A binder for this site on the DUF98 domain-containing protein from Nitrosopumilales faces a problem of mixed chemistry. The target's strands, loops and helical surface place leucine, isoleucine and proline beside aspartate, lysine and arginine. Covering nonpolar groups is favorable, but stripping water from the neighboring charges is costly unless they find new partners.

Target sequence: MSISKLDENDIFLKKILDAPLGQVVTVLGENLNCKICIDLIEQNTPKPGTKFERKIVVSADGLPIIRAIIKFDRNQLPDLVVNELLQKRSLVGTILNRYSILNDKKVISANFDKSGKIFYRVYEIQSHGKILFEIEEEIKLDHLDLIRKKYYL

The starting design is a 69-residue minibinder: SPVTNAEKASRLDRYLDAIGHHLVNDLGYSEADAARVTDDARAEYAEAIKGMTKEEFLDFLFGLAGRFQ

This is the structural model for those sequences.
Amino acid sequence: MSISKLDENDIFLKKILDAPLGQVVTVLGENLNCKICIDLIEQNTPKPGTKFERKIVVSADGLPIIRAIIKFDRNQLPDLVVNELLQKRSLVGTILNRYSILNDKKVISANFDKSGKIFYRVYEIQSHGKILFEIEEEIKLDHLDLIRKKYYL
Amino acid sequence: SPVTNAEKASRLDRYLDAIGHHLVNDLGYSEADAARVTDDARAEYAEAIKGMTKEEFLDFLFGLAGRFQ
Repeated sequence: MSISKLDENDIFLKKILDAPLGQVVTVLGENLNCKICIDLIEQNTPKPGTKFERKIVVSADGLPIIRAIIKFDRNQLPDLVVNELLQKRSLVGTILNRYSILNDKKVISANFDKSGKIFYRVYEIQSHGKILFEIEEEIKLDHLDLIRKKYYL
Repeated sequence: SPVTNAEKASRLDRYLDAIGHHLVNDLGYSEADAARVTDDARAEYAEAIKGMTKEEFLDFLFGLAGRFQ
């Protein structure tokens, strides 16, 4: 991942970006004095086939700060993991931990939008050279800043 | 899962509280002016959010801060 365009003084953003899959709530909770939740919005097959998309939103005190689309191909995942995903009850990181699937992030792209208020990232979750998930992530930096300032006055 | 109107109103209130702090602390508003701006926003949005699905509501909140810059 190239983060050379990030403000080096933005240590909190770096902690969020570096968090292992499934640890974002912990990082946010440890650095903010507020309730953090993850909403699973939907999971569908955008066109016929084996490829699925899952939409989630991470919120701090009800204010959404991260939106993500998690893409996966059921043919590229163990059947037990697919069964868990299709139940729509568990987060992706929780499922991988439950089945002891070691994984790493590989950042494909990372950019600010034109305003500098949204950080956009595409990354892959890989295990033993296989791509398990492709994740498109938006971090609403102005909302994150609002929450930081509200609780650090 | 469906989101109740009470939950949407509560989340909007929490968001507008954060906006109010921002108006005072970063943009130089008085407490009274910040309260008026956020009360006007609450009145404007209160009916509109009742018809929104959870996804629509979260998308609405996701874009909301830009309207107070």

All structures and outcomes here are computed, from an assessment of the predicted interface, rather than measured. Each trial makes substitutions in the template, meaning the best design so far, and is compared with it. Substitutions are always in the binder, and target residues are identified as such.

Trial 1 makes L61I+F62L in helix 3. The starting design has no reliable placement on the target, so neither old residue has contacts that can be assigned. The pair is predicted to be harmful. Moving one aliphatic branch and removing an aromatic ring leaves the placement unresolved, with no contacts to explain the decline.

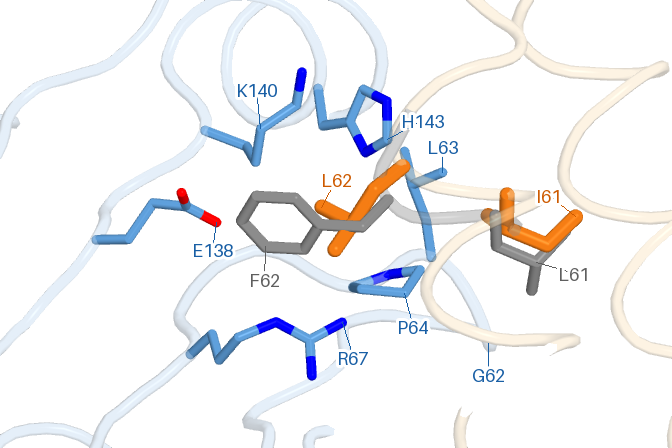
L61I+F62L near target P64, R67 and K140, with old side chains in gray, new ones in orange and target residues in blue. Dashes in these pictures mark polar contacts in a single prediction; a bond that most other predictions lack is treated as absent in the text.

Trial 2, D59E+F62T, lengthens an acid in helix 3 and exchanges the phenylalanine for a small polar residue. Predicted binding is weaker. Threonine offers less nonpolar surface to bury, although without a dependable model of the complex this is only a possible cause.

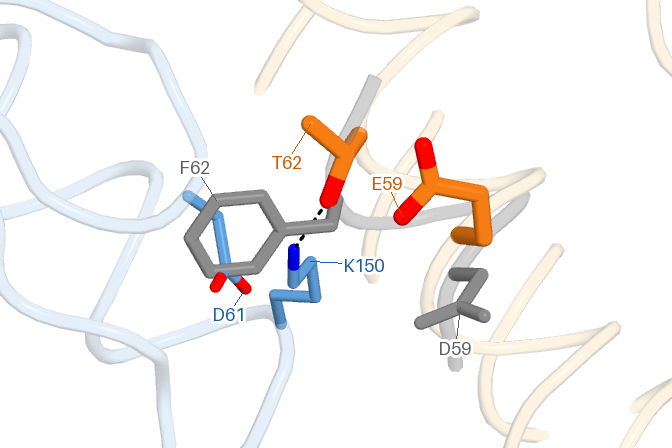
D59E+F62T with target D61 and K150, the old binder superimposed on the new pose.

Trial 3, F62K+L64T, replaces two hydrophobic residues of helix 3 with a cation and an alcohol. The change is predicted to be harmful. The binder still has no settled position, so the effects of the two substitutions cannot be traced.

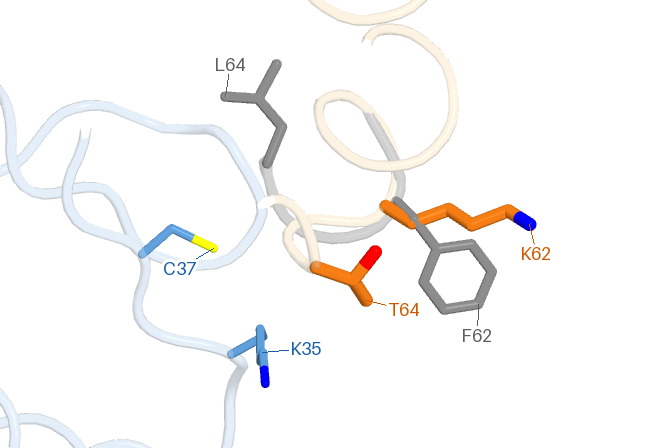
F62K+L64T with target K35 and C37, the old binder superimposed on the new pose.

Trial 4, H21F+L61I, puts a nonpolar ring in place of a histidine in helix 1 and a β-branched isomer in place of a leucine in helix 3. Modelled binding is weaker. Isoleucine favors helices less than leucine does, which might matter here and in trial 1, but the docking remains uncertain.

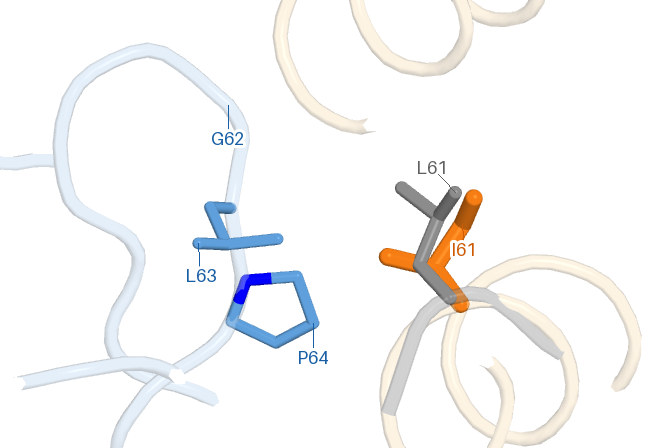
L61I beside target G62, L63 and P64.

Trial 5, Y15E+L64F, trades an aromatic ring in helix 1 for an acid and adds a ring to helix 3. This is predicted to be harmful, and the starting design remains the template. No trustworthy interface emerges to show why.

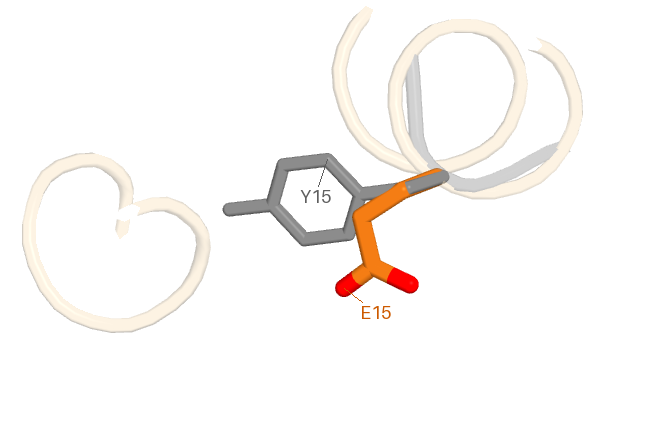
Y15E, with the old binder superimposed on the new pose and no target residue near enough to draw.

Trial 6, F62W+A65S, enlarges an aromatic residue and adds a hydroxyl one turn along helix 3, at positions with no defined partners in the template. Predicted binding is much stronger, and both substitutions are carried forward. The binder now has a well-defined position. W62 lies against target P64, I65, I66, R67, E138 and K140, while S65 forms a hydrogen bond with target D142. The broad indole probably suits a surface built from nonpolar residues and the carbon stems of long charged ones, though this trial cannot divide the credit between the substitutions.

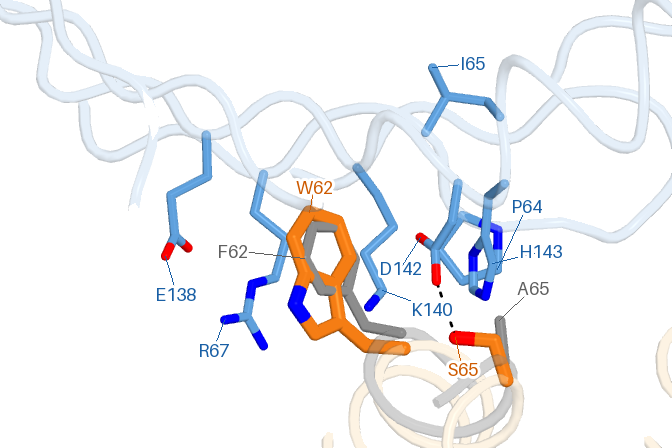
F62W+A65S among target P64, I65, R67, E138, K140 and D142.

Trial 7 makes R14K+W62Y. In helix 1, R14 forms a salt bridge with target D61, and W62 covers the patch around target P64. Both exchanges are conservative, and the pair is predicted to be very harmful. The binder loses its defined placement. Tyrosine may be too small to stand in for the fused rings of tryptophan, although the lysine could also contribute.

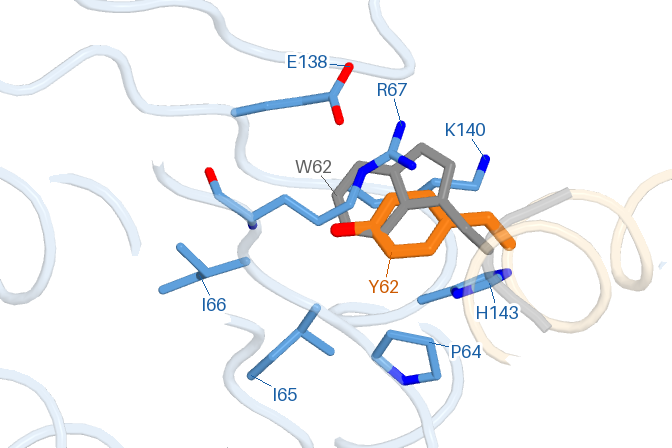
W62Y with target P64, I65, I66, R67, E138 and K140.

Trial 8, R14E+A18V, reverses the charge paired with target D61 and enlarges a helix 1 alanine that touches target L63. Predicted binding is stronger, and this variant becomes the template. E14 forms a salt bridge with target K35, and V18 reaches target I147 as well as L63. Binder Y15 also gains contact with target G62 and P64. In exchange, binder D17 and D26 lose salt bridges to target K150 and K149, R11 leaves target G62, and E7 comes close to the like charge of target D39. Better nonpolar packing along helix 1 plausibly outweighs these costs, but neither substitution is tested alone.

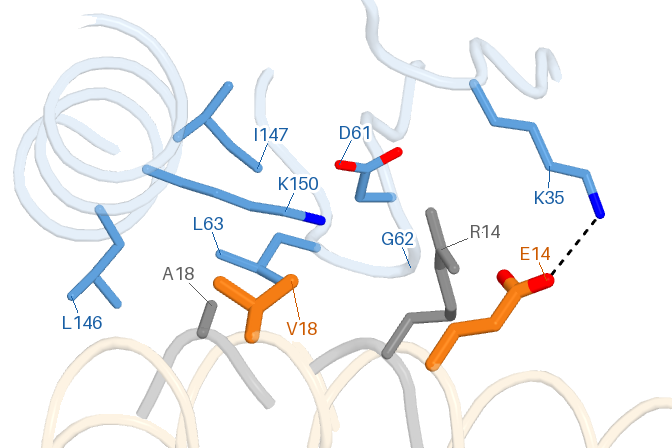
R14E+A18V with target K35, D61, L63 and I147.

Trial 9 makes R11L+H22F in helix 1, where R11 pairs with target D39 and H22 rests on target L146. The substitutions are predicted to be harmful. L11 touches target G62, and F22 contacts target L146 and K149. Binder D26 regains its salt bridge, but the bridges to target D39 and K35 disappear, as does the contact of Y15 with target G62. The added hydrophobic surface apparently fails to repay those losses.

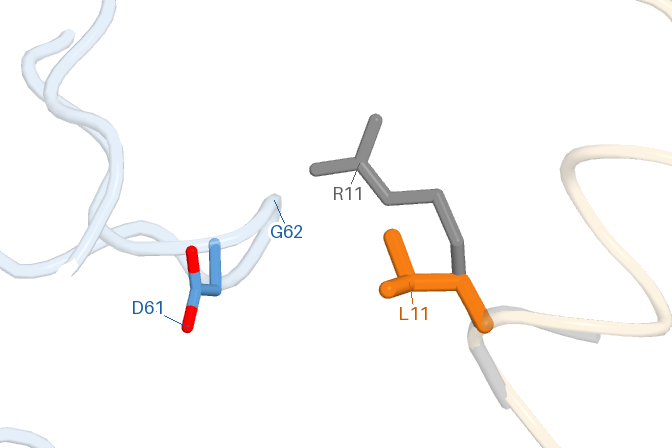
R11L near target D61 and G62, the old binder superimposed on the new pose.

Trial 10 makes R11W+W62H. R11 supplies the bridge to target D39, while W62 in this template also reaches target I118 and makes a backbone hydrogen bond with target K140. Predicted binding is far weaker, and the complex no longer has a reliable geometry. Histidine keeps a ring nitrogen but little of the indole's area. Together with trial 7, this suggests that position 62 needs size as well as aromaticity, though losing R11 may add to the damage.

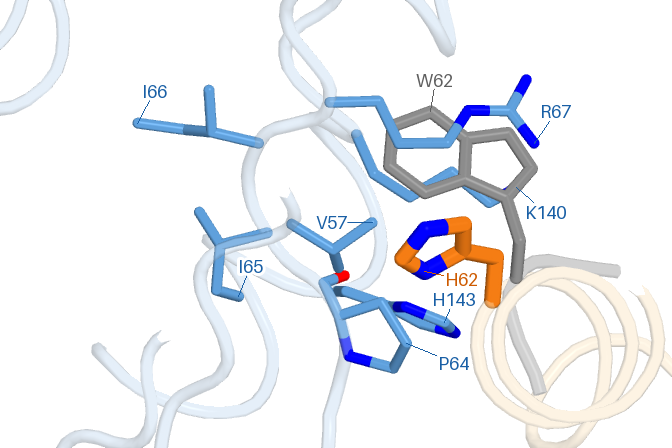
W62H with target V57, P64, I65, R67 and K140, the variant superimposed on the earlier design's pose.

Trial 11, D26K+S65T, alters an acid lying against target K149 and the serine bonded to target D142. It is predicted to be harmless but brings no gain, so the template stays. K26 still touches target K149, and T65 keeps the hydrogen bond while adding contact with target D142 and H143. Either hydroxyl residue seems adequate at position 65, and the charge at position 26 appears to matter little.

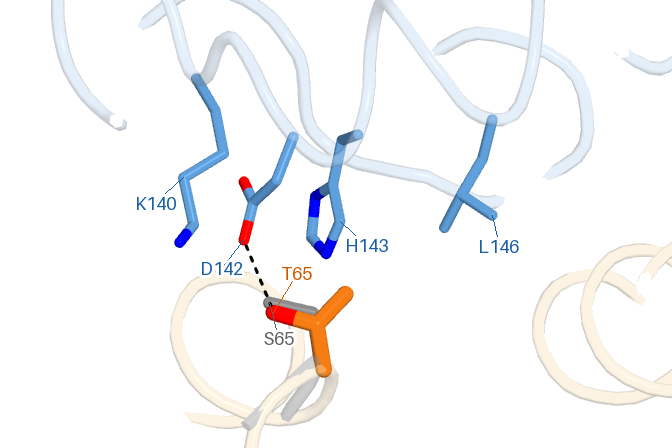
S65T beside target K140, D142, H143 and L146.

Trial 12 makes E14I+Y15K. E14 pairs with target K35, while Y15 spreads over target G62, L63, P64 and H143 and hydrogen bonds to that histidine. The change is predicted to be strongly harmful. I14 touches target D61 and forms no salt bridge. K15 retains target L63 and the bond to H143, but gives up target G62 and P64. Elsewhere, R11 loses its bridge and V18 loses target L63. A flexible lysine can evidently supply the hydrogen bond, but probably not the flat surface that helps seat helix 1.

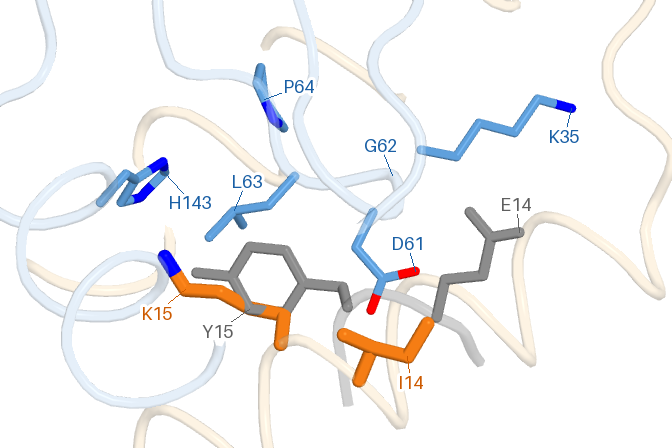
E14I+Y15K with target K35, D61, G62, L63, P64 and H143.

Trial 13 makes K54R+D59K in helix 3. K54 touches target I41 and pairs with target D39, and D59 pairs with target R67. Predicted binding is essentially unchanged, and the template is kept. R54 reproduces the lysine's contacts, whereas K59 only grazes target R67. The lost bridge seems dispensable, perhaps because water competes well for both charges.

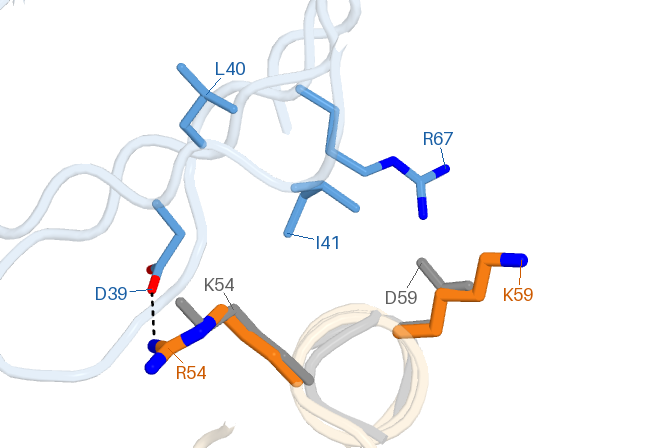
K54R+D59K with target D39, L40, I41 and R67.

Trial 14, Y15L+E55F, replaces the tyrosine bonded to target H143 and a helix 3 glutamate that touches target I41 and pairs with target K55. Computed binding is weaker. L15 keeps target G62 and L63 but not P64 or H143, and F55 keeps target I41 without the salt bridge. Binder S65 switches its hydrogen bond from target D142 to H143. New contacts from D17 to target K150 and from L58 to target I41 do not appear to compensate. As in trial 12, losing the tyrosine's coverage is a likely cause, with a lost ion pair as another.

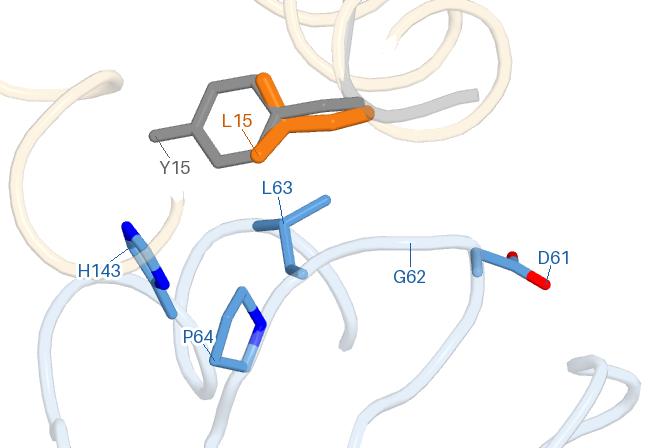
Y15L beside target G62, L63, P64 and H143.

Trial 15, E14Q+H22Y, neutralizes the partner of target K35 and enlarges the ring on target L146. The pair is predicted to be harmless, with no advantage that would change the template. Q14 touches target D61, Y22 stays on target L146, and binder D17 and D26 recover their bridges to target K150 and K149. Either the E14 bridge is worth little or these replace it.

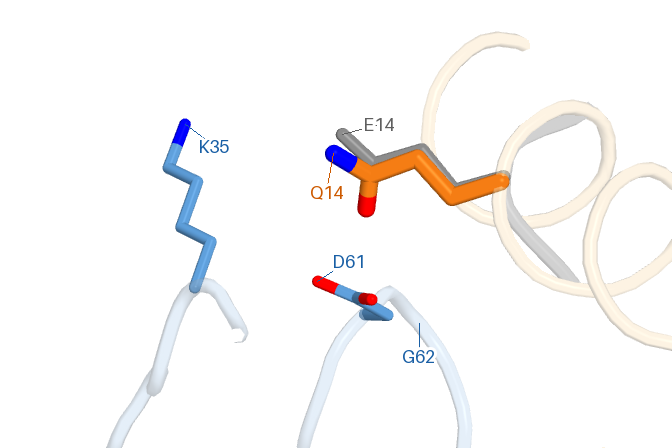
E14Q near target K35, D61 and G62.

Trial 16 makes S1N+P2A in the amino-terminal loop, where S1 brushes target L40 and P2 has no consistent partner. Predicted binding stays about the same, and neither substitution is kept. N1 lightly touches target I41 and A2 remains free, as expected for residues at the margin of the interface.

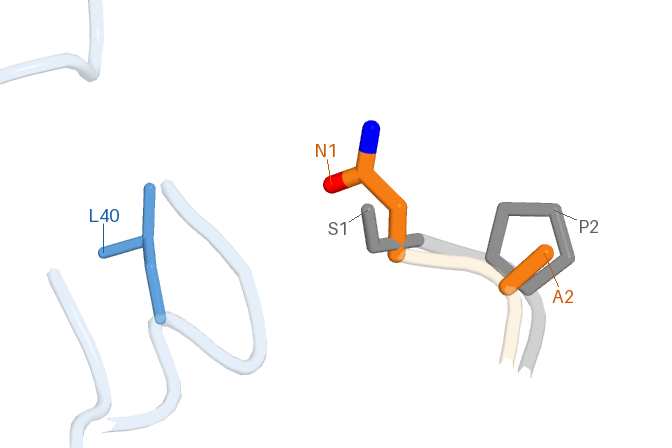
S1N+P2A near target L40.

The best design overall comes from trial 8 and carries R14E+A18V+F62W+A65S. Its interface is confidently modelled, and its predicted binding is much stronger than that of the starting design.

Final sequence: SPVTNAEKASRLDEYLDVIGHHLVNDLGYSEADAARVTDDARAEYAEAIKGMTKEEFLDFLWGLSGRFQ

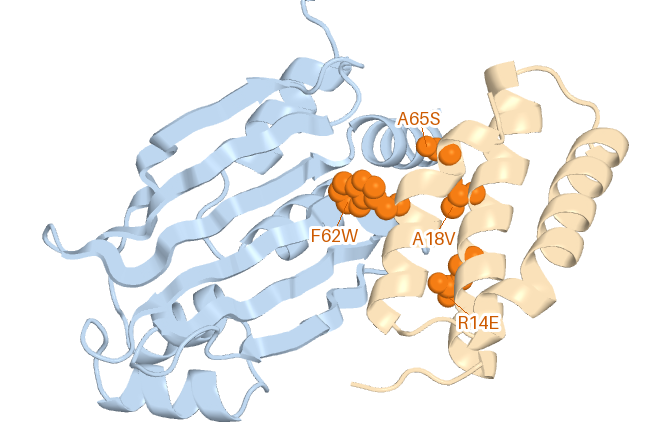
The whole final complex, with the target in pale blue, the binder in pale orange and side chains that differ from the start as orange spheres.

For this target, the predictions favor two aromatic anchors around target P64. Binder position 62 is best served by tryptophan, extending toward target R67 and K140, and position 15 by tyrosine, which combines broad packing with a hydrogen bond to target H143. They are supported by a small hydrophobe such as valine at position 18, against target L63 and I147, a hydroxyl at 65 for target D142, and cations at 11 and 54 for target D39. Because substitutions come in pairs throughout, these individual roles are inferences.

The predictions tolerate glutamine at binder position 14, charge reversal at 26 and 59, and changes at the amino terminus. They disfavor variants with a smaller residue at 62, a nonaromatic residue at 15, or a hydrophobe in place of the charge at 11, 14 or 55.